# A nanobody against an ABM domain-containing protein

The target was an ABM domain-containing protein from Spirosomataceae.

Target sequence: MQKILALVHLKGSSLQHYDNFAKEQINAAKHLLSERLHHFVSIGEDEILIADVWKSAEVFSKYVDILMPLALQNGFTPKAEINNLNQEVS

Starting nanobody, numbered sequentially along the chain: QVQLVETGGGLVQAGGSLRLSCATSGFTSSSRREGWYRQAPGKERELVASITYGILTIYADSVKGRFTISRDNAKNTISLEMNSLKPDDTAVYYCNIARTGDGGTDNWGQGTQVTVSS

Predicted structure:
């Protein structure tokens, strides 16, 4: 399977809304989180940027299905893009 | 019984264009996700493009800038406009819909063949 890098932009919320969303995503999507290989979060003034590595685009798509209503409930307007992960160095 | 039917596949030369359509009639609930997947011989099925809750579009890296997913609410159809086709785009293309009211179960079409010749 082709690993992917997902870049997610969450606009329209404060850090307090992200904390609640983050807790809800663990509960709602825990059966998929073993397929998320890396998870990085940057909290800015205007948006939250999430950079994830997933085992496949299909698994990321299933994750988006679960998390979309939770993001909207917490006042986020999400945008995402995916790219193939061609190189990973530590 | 709910059926999804893909149309618009065929044989096309590299650099050409095709438009796939998926009729979604017979569904009575809102869609959570609507999309297109493809499977080439000897490969796993892969995401091509999707729309989630009518808001979030996702394109596979290999089709960005060349393919466009759209929905016609009046006709209840989902389309995939495919431009600048490459031999690597050769696959069976499947429509997929996940509904909000179906307990999360996916609905798949039977597929339409797209063949891109050199």
């Amino acid at each position: 399977m082709q690993k992917i890098l997902a870049l997610v932009h969450l606009k329209g919320s404060s850090l307090q809304h992200y904390d609640n969303f983050a807790k809800e995503q663990i509960n709602a999507a825990k059966h998929l989180l073993s397929e998320r290989l890396h998870h990085f979060v940057s909290i800015g003034e205007d948006e939250i940027l999430i950079a994830d590595v997933w085992k496949s685009a299909e698994v990321f798509s299933k994750y988006v299905d679960i998390l979309m209503p939770l993001a909207l409930q917490n006042g986020f307007t999400p945008k995402a893009e995916i790219n193939n992960l061609n190189q990973e160095v530590s | 019984q709910v059926q999804l039917v893909e149309t618009g596949g065929g044989l096309v030369q590299a650099g050409g264009s095709l438009r796939l359509s998926c009729a979604t009639s017979g569904f009575t609930s809102s869609s959570r996700r609507e999309g297109w997947y493809r499977q080439a011989p000897g490969k796993e099925r892969e995401l091509v493009a999707s729309i989630t809750y009518g808001i979030l579009t996702i394109y596979a890296d290999s089709v960005k800038g060349r393919f466009t997913i759209s929905r016609d609410n009046a006709k209840n159809t989902i389309s995939l406009e495919m431009n600048s086709l490459k031999p690597d785009d050769t696959a069976v293309y499947y429509c997929n819909i996940a509904r909000t009211g179906d307990g999360g179960t996916d609905n798949w079409g039977q597929g339409t063949q797209v063949t891109v010749s050199s």

All complexes were modeled, so every structure and binding outcome is a prediction, not a measurement.

## CDR2 and CDR1

The first candidate replaced T with D at position 52 in the binder's CDR2, where threonine had rested on the target's helix at V64 and M68. With aspartate in place, the target was predicted to be engaged worse than by the starting design. No reliable pose emerged, probably because a charge suited this nonpolar surface poorly.

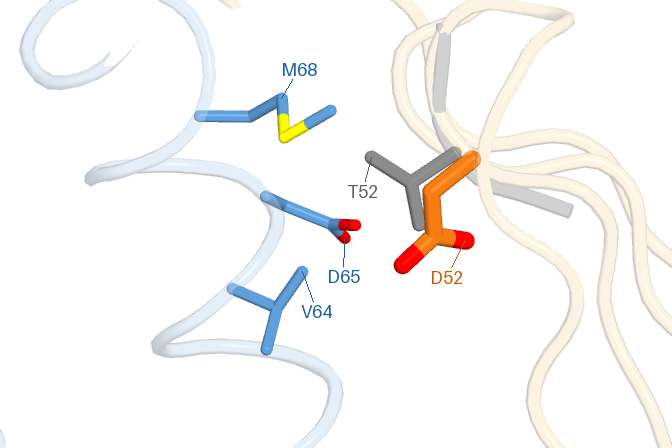
T to D at position 52, with the old side chain gray, the new one orange and target V64, D65 and M68 blue. Each close-up shows one of several predicted models, with close polar atoms joined by dashes; the text goes by what most predictions agree on, which may be fewer bonds.

Next came Y to S at position 59, a CDR2 tyrosine that only grazed target I82. The replacement compromised predicted affinity and left the binder's placement uncertain. So faint a contact did not explain the loss.

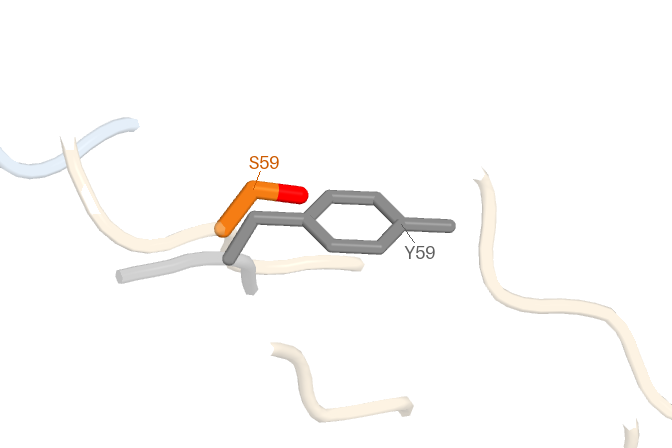
Y to S at position 59, with no target residue close enough to draw.

The same tyrosine was then tried as Y to G at position 59. The computed verdict was impairment, again without a dependable pose. Serine and glycine may both have been too small to support the binder's own structure there.

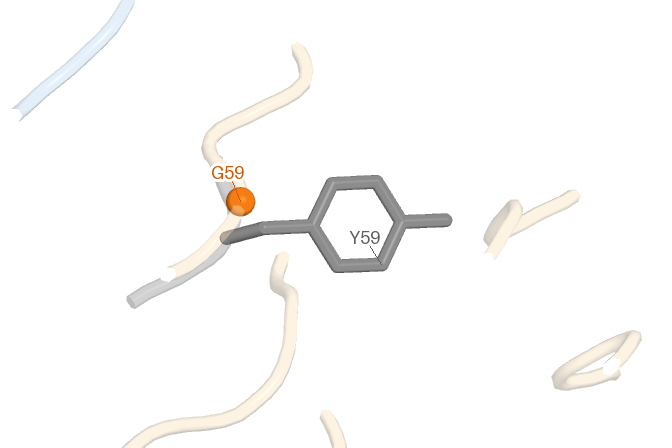
Y to G at position 59, with no target residue within drawing range.

In CDR1, R to F at position 33 exchanged an arginine that lay against target D65 and formed a salt bridge with it. This produced weaker predicted binding, and the complex could not be modeled with confidence. Phenylalanine cannot pair with a carboxylate as arginine does, which was the likely cost.

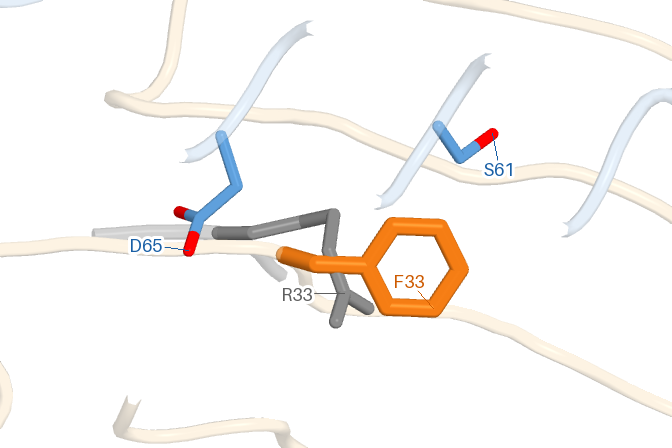
R to F at position 33, near target S61 and D65.

L to V at position 56 shortened a CDR2 leucine that spanned target V64 and M68 on the helix, along with K79 and A80. With valine in place, modeled engagement was worse, and no clear pose was found. Valine probably lacked the reach to bridge these surfaces. The starting design remained the best so far.

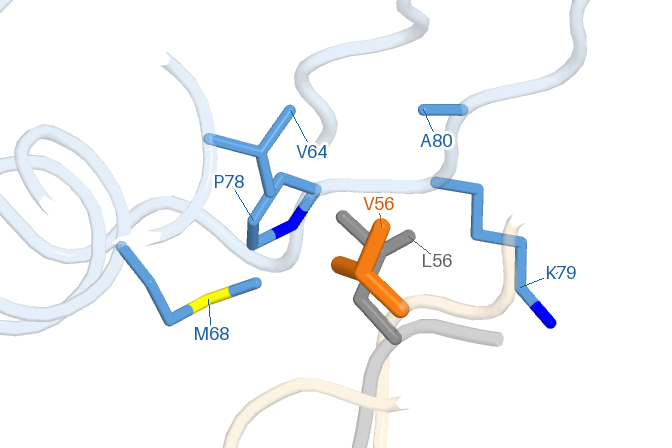
L to V at position 56, among target V64, M68, P78, K79 and A80.

## Between the target's helix and strand

One candidate combined I to L at position 58 with T to V at position 100. The binder's I58 had touched target F60, V64 and I82, while T100 in CDR3 had no steady partner. The pair boosted predicted affinity and was carried forward.

L58 now sat against target F60 and A80, and V100 still made no lasting contact. The binder's framework L47 gained a backbone hydrogen bond to target E58, and binder L56 lost contact with target K79. Leucine's shape may have seated the binder better, but neither replacement was tested alone.

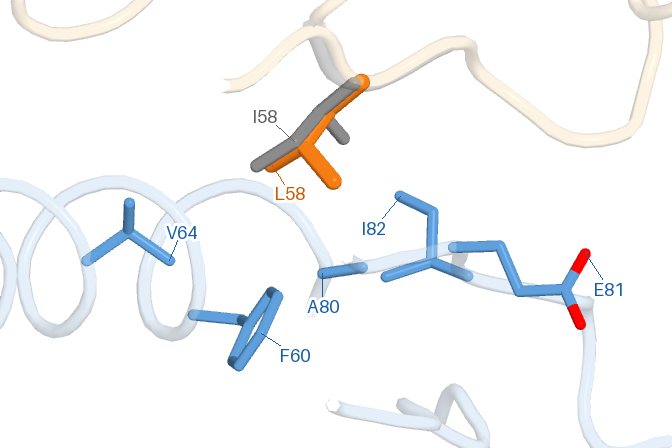
I to L at position 58, beside target F60, V64, A80, E81 and I82.

L to E at position 58 then replaced that new leucine on target F60 and A80. The predicted verdict was severe impairment, with no credible pose. Burying a carboxylate against these nonpolar residues would probably mean shedding water with nothing in return.

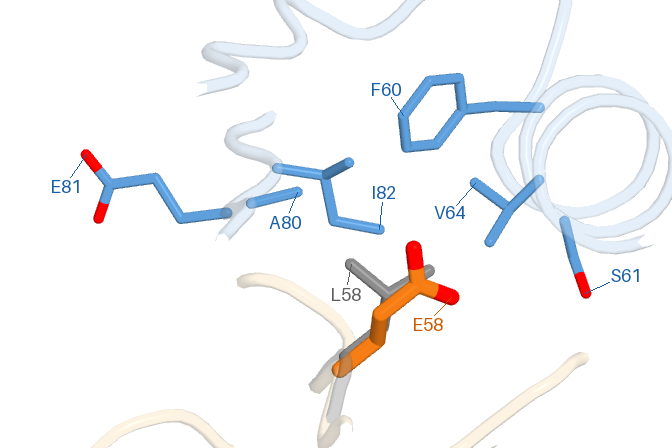
L to E at position 58, near target F60, V64, A80 and I82.

T to V at position 52 swapped the threonine on target V64 and M68 for a nonpolar residue of similar shape. The result was weaker predicted binding. V52 kept the same partners, binder L56 traded target P78 for K79, and binder K64 gained a salt bridge to target E81. These contacts offered no clear explanation, though threonine's hydroxyl may have helped shape the loop.

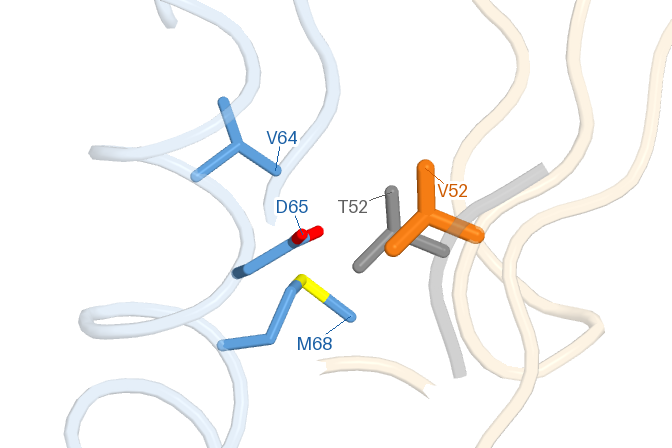
T to V at position 52, facing target V64, D65 and M68.

The next candidate paired L to T at position 58 with Y to H at position 59, changing the leucine on target F60 and A80 and the tyrosine that brushed I82. With both in place, the target was predicted to be engaged far worse than by the best design so far. The pose was unresolved. Threonine was plausibly too short and polar for this patch, although histidine may have contributed.

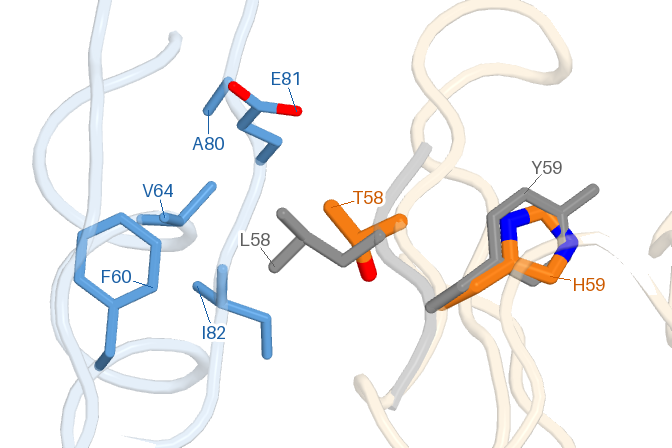
L to T at position 58 and Y to H at position 59, near target F60, V64, A80 and I82.

## CDR2 and CDR3 along the helix

Y to V at position 53 removed a CDR2 ring that had covered target M68 and P69. The replacement boosted predicted affinity, and this candidate became the best design so far.

V53 touched only M68. Binder G101 gained a backbone-to-backbone hydrogen bond with target D65, and binder K64 formed a salt bridge with target E81, although binder R33 moved close to the like-charged target K62. The smaller side chain may have let CDR3 approach the helix.

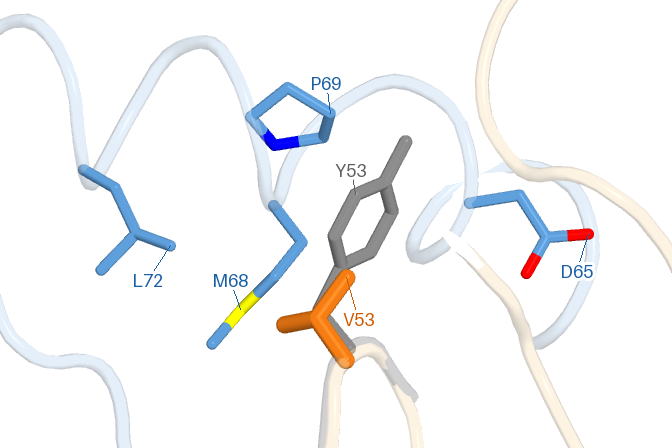
Y to V at position 53, by target D65, M68, P69 and L72.

V to D at position 53 came together with D to Y at position 106. The valine had contacted target M68, and the CDR3 aspartate had formed a salt bridge with target K62. The computed verdict was heavy impairment, and no pose could be trusted. Placing a charge by methionine and giving up an ion pair were both plausible causes that could not be separated.

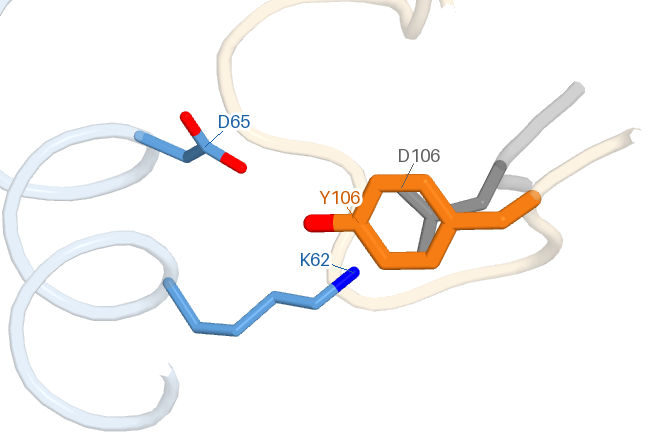
D to Y at position 106, near target K62 and D65.

L to R at position 58 returned to the leucine on target F60 and A80. It produced much weaker predicted binding, without a settled pose. Since glutamate had also fared badly, the patch appeared to reject charge of either sign.

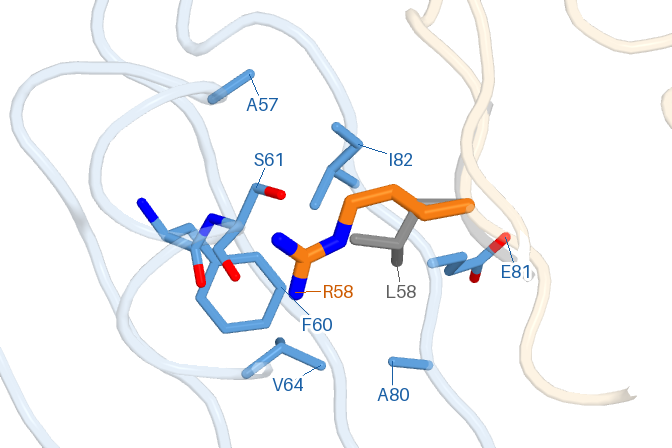
L to R at position 58, near target F60, S61, V64, A80 and I82.

D to V at position 102 changed a CDR3 aspartate that had no consistent target contact. With valine in place, the target was predicted to be engaged better than by the best design so far, and the replacement was kept.

V102 only skimmed target A28 and I66, but binder V100 now leaned on target P69 and binder L47 on target E58. Removing an unpaired charge may have helped the loop settle against the helix.

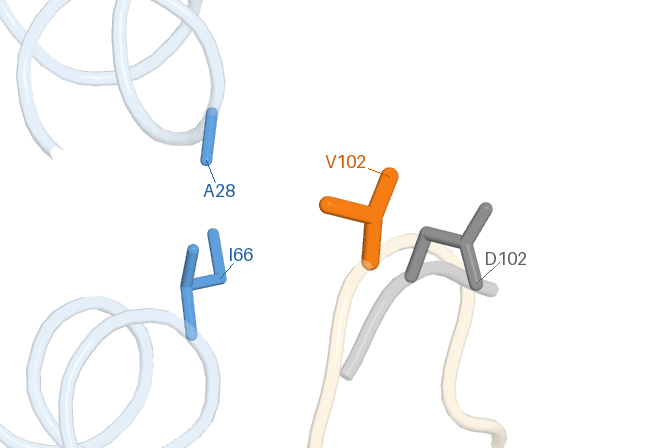
D to V at position 102, beside target A28 and I66.

## The hydrophobic patch and its rim

L to Q at position 58 put a neutral amide where leucine had met target F60 and A80. The replacement badly compromised predicted affinity, leaving the docking uncertain. Polarity, even without charge, seemed to be costly here.

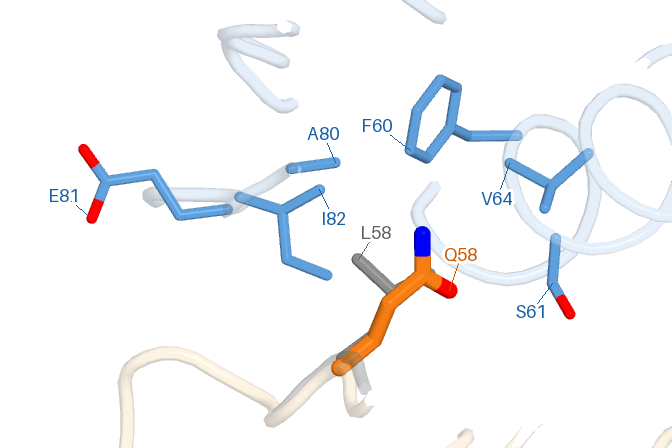
L to Q at position 58, near target F60, V64, A80 and I82.

L to R at position 56 altered the leucine now nestled among target V64, M68, P78 and A80. The predicted verdict was severe impairment, and modeling found no convincing arrangement. A long, charged side chain was probably hard to accommodate in this nonpolar hollow.

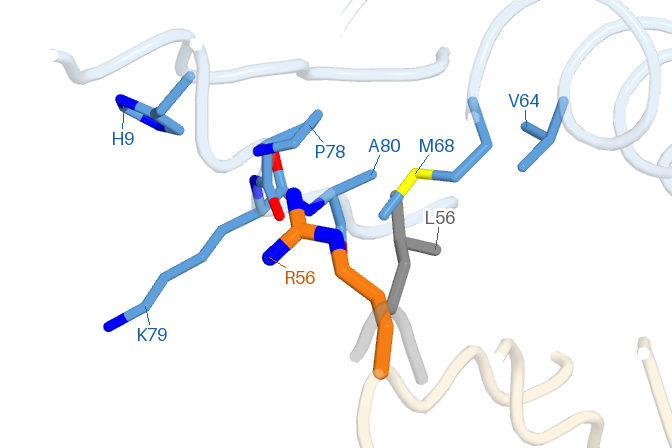
L to R at position 56, among target H9, V64, M68, P78 and A80.

L to F at position 56 placed an aromatic ring in the same hollow. This produced weaker predicted binding. F56 kept leucine's partners and added target K79, but binder I55 lost target M68 and L72, and binder R33 lost a hydrogen bond to target S61. The ring may have pushed its neighbors away. Together with the valine and arginine results, this suggested a site sized for leucine.

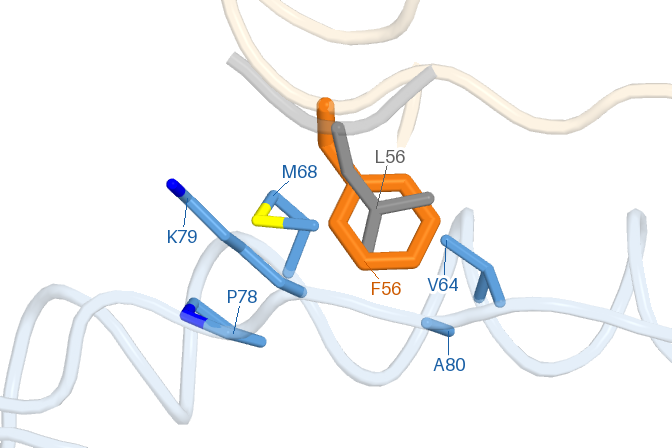
L to F at position 56, against target V64, M68, P78, K79 and A80.

Another candidate joined T to V at position 52 with I to L at position 55. The threonine had touched target V64 and M68, and the isoleucine M68 and L72. With both replacements, predicted engagement was about as good as for the best design so far, which was retained.

Both positions kept their partners. Binder L56 exchanged target V64 and P78 for K79, binder L58 gained target I82, and binder R33 lost its bond to target S61. Gains and losses may have balanced. V52 alone had lowered predicted binding in an earlier background, but that did not establish that L55 compensated.

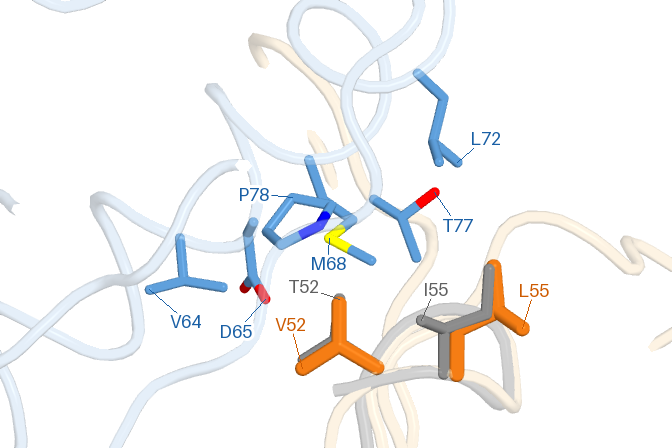
T to V at position 52 and I to L at position 55, near target V64, M68, L72 and P78.

Y to Q at position 59 revisited the tyrosine at the edge of target I82. The replacement largely spared predicted affinity but was not carried forward. Q59 made the same glancing contact, and binder L58 gained target S61. The ring thus seemed dispensable in this background, and glutamine may have supplied bulk that serine and glycine lacked.

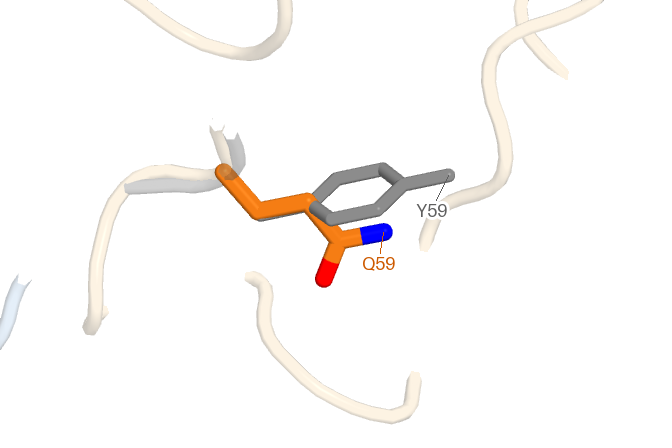
Y to Q at position 59, with no target residue near enough to show.

R to Y at position 33 was combined with G to W at position 101. The arginine had hydrogen-bonded to target S61 and paired with D65, close to K62, while the glycine's backbone had bonded to that of D65. The computed verdict was severe impairment, with no reliable placement. Either the loss of arginine's charge, as with phenylalanine earlier, or crowding of the helix by tryptophan could have been responsible.

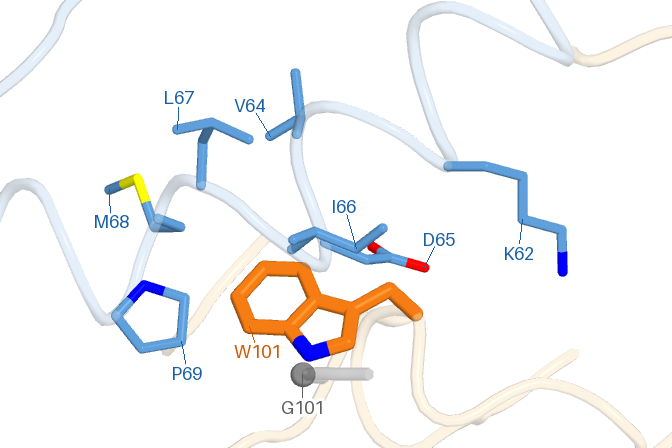
G to W at position 101, by target K62, D65, I66, M68 and P69.

## What the target wants from a binder

The best design overall carried Y to V at position 53, I to L at position 58, T to V at position 100 and D to V at position 102. It had a confidently modeled interface and far better predicted binding than the start.

Final nanobody: QVQLVETGGGLVQAGGSLRLSCATSGFTSSSRREGWYRQAPGKERELVASITVGILTLYADSVKGRFTISRDNAKNTISLEMNSLKPDDTAVYYCNIARVGVGGTDNWGQGTQVTVSS

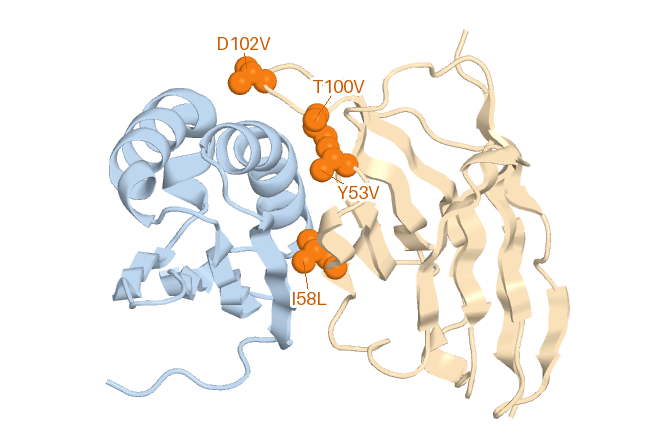
The final complex, with the target pale blue, the binder pale orange and side chains that differ from the start as orange spheres.

The predictions favored well-sized aliphatic side chains in CDR2. Binder L56 and L58 covered the target's nonpolar surface at F60, V64, M68, P78 and A80, while T52, the compact V53 and I55 gathered around target M68. In CDR3, valine was favored over an unpaired aspartate at position 102, and V100 lay against target D65 and P69.

Around this core, the favored design kept polar partners: binder R33 for target S61 and D65, the G101 backbone for D65, and D106 for K62. The framework contributed L47 at target E58, and D61 and K64 along the target strand from I82 to N84, though these positions were never varied.

The predictions argued against charged or polar residues at binder position 58, against valine, phenylalanine or arginine at 56, and against aspartate at 52. They also disfavored very small residues at 59 and an aromatic ring in place of R33.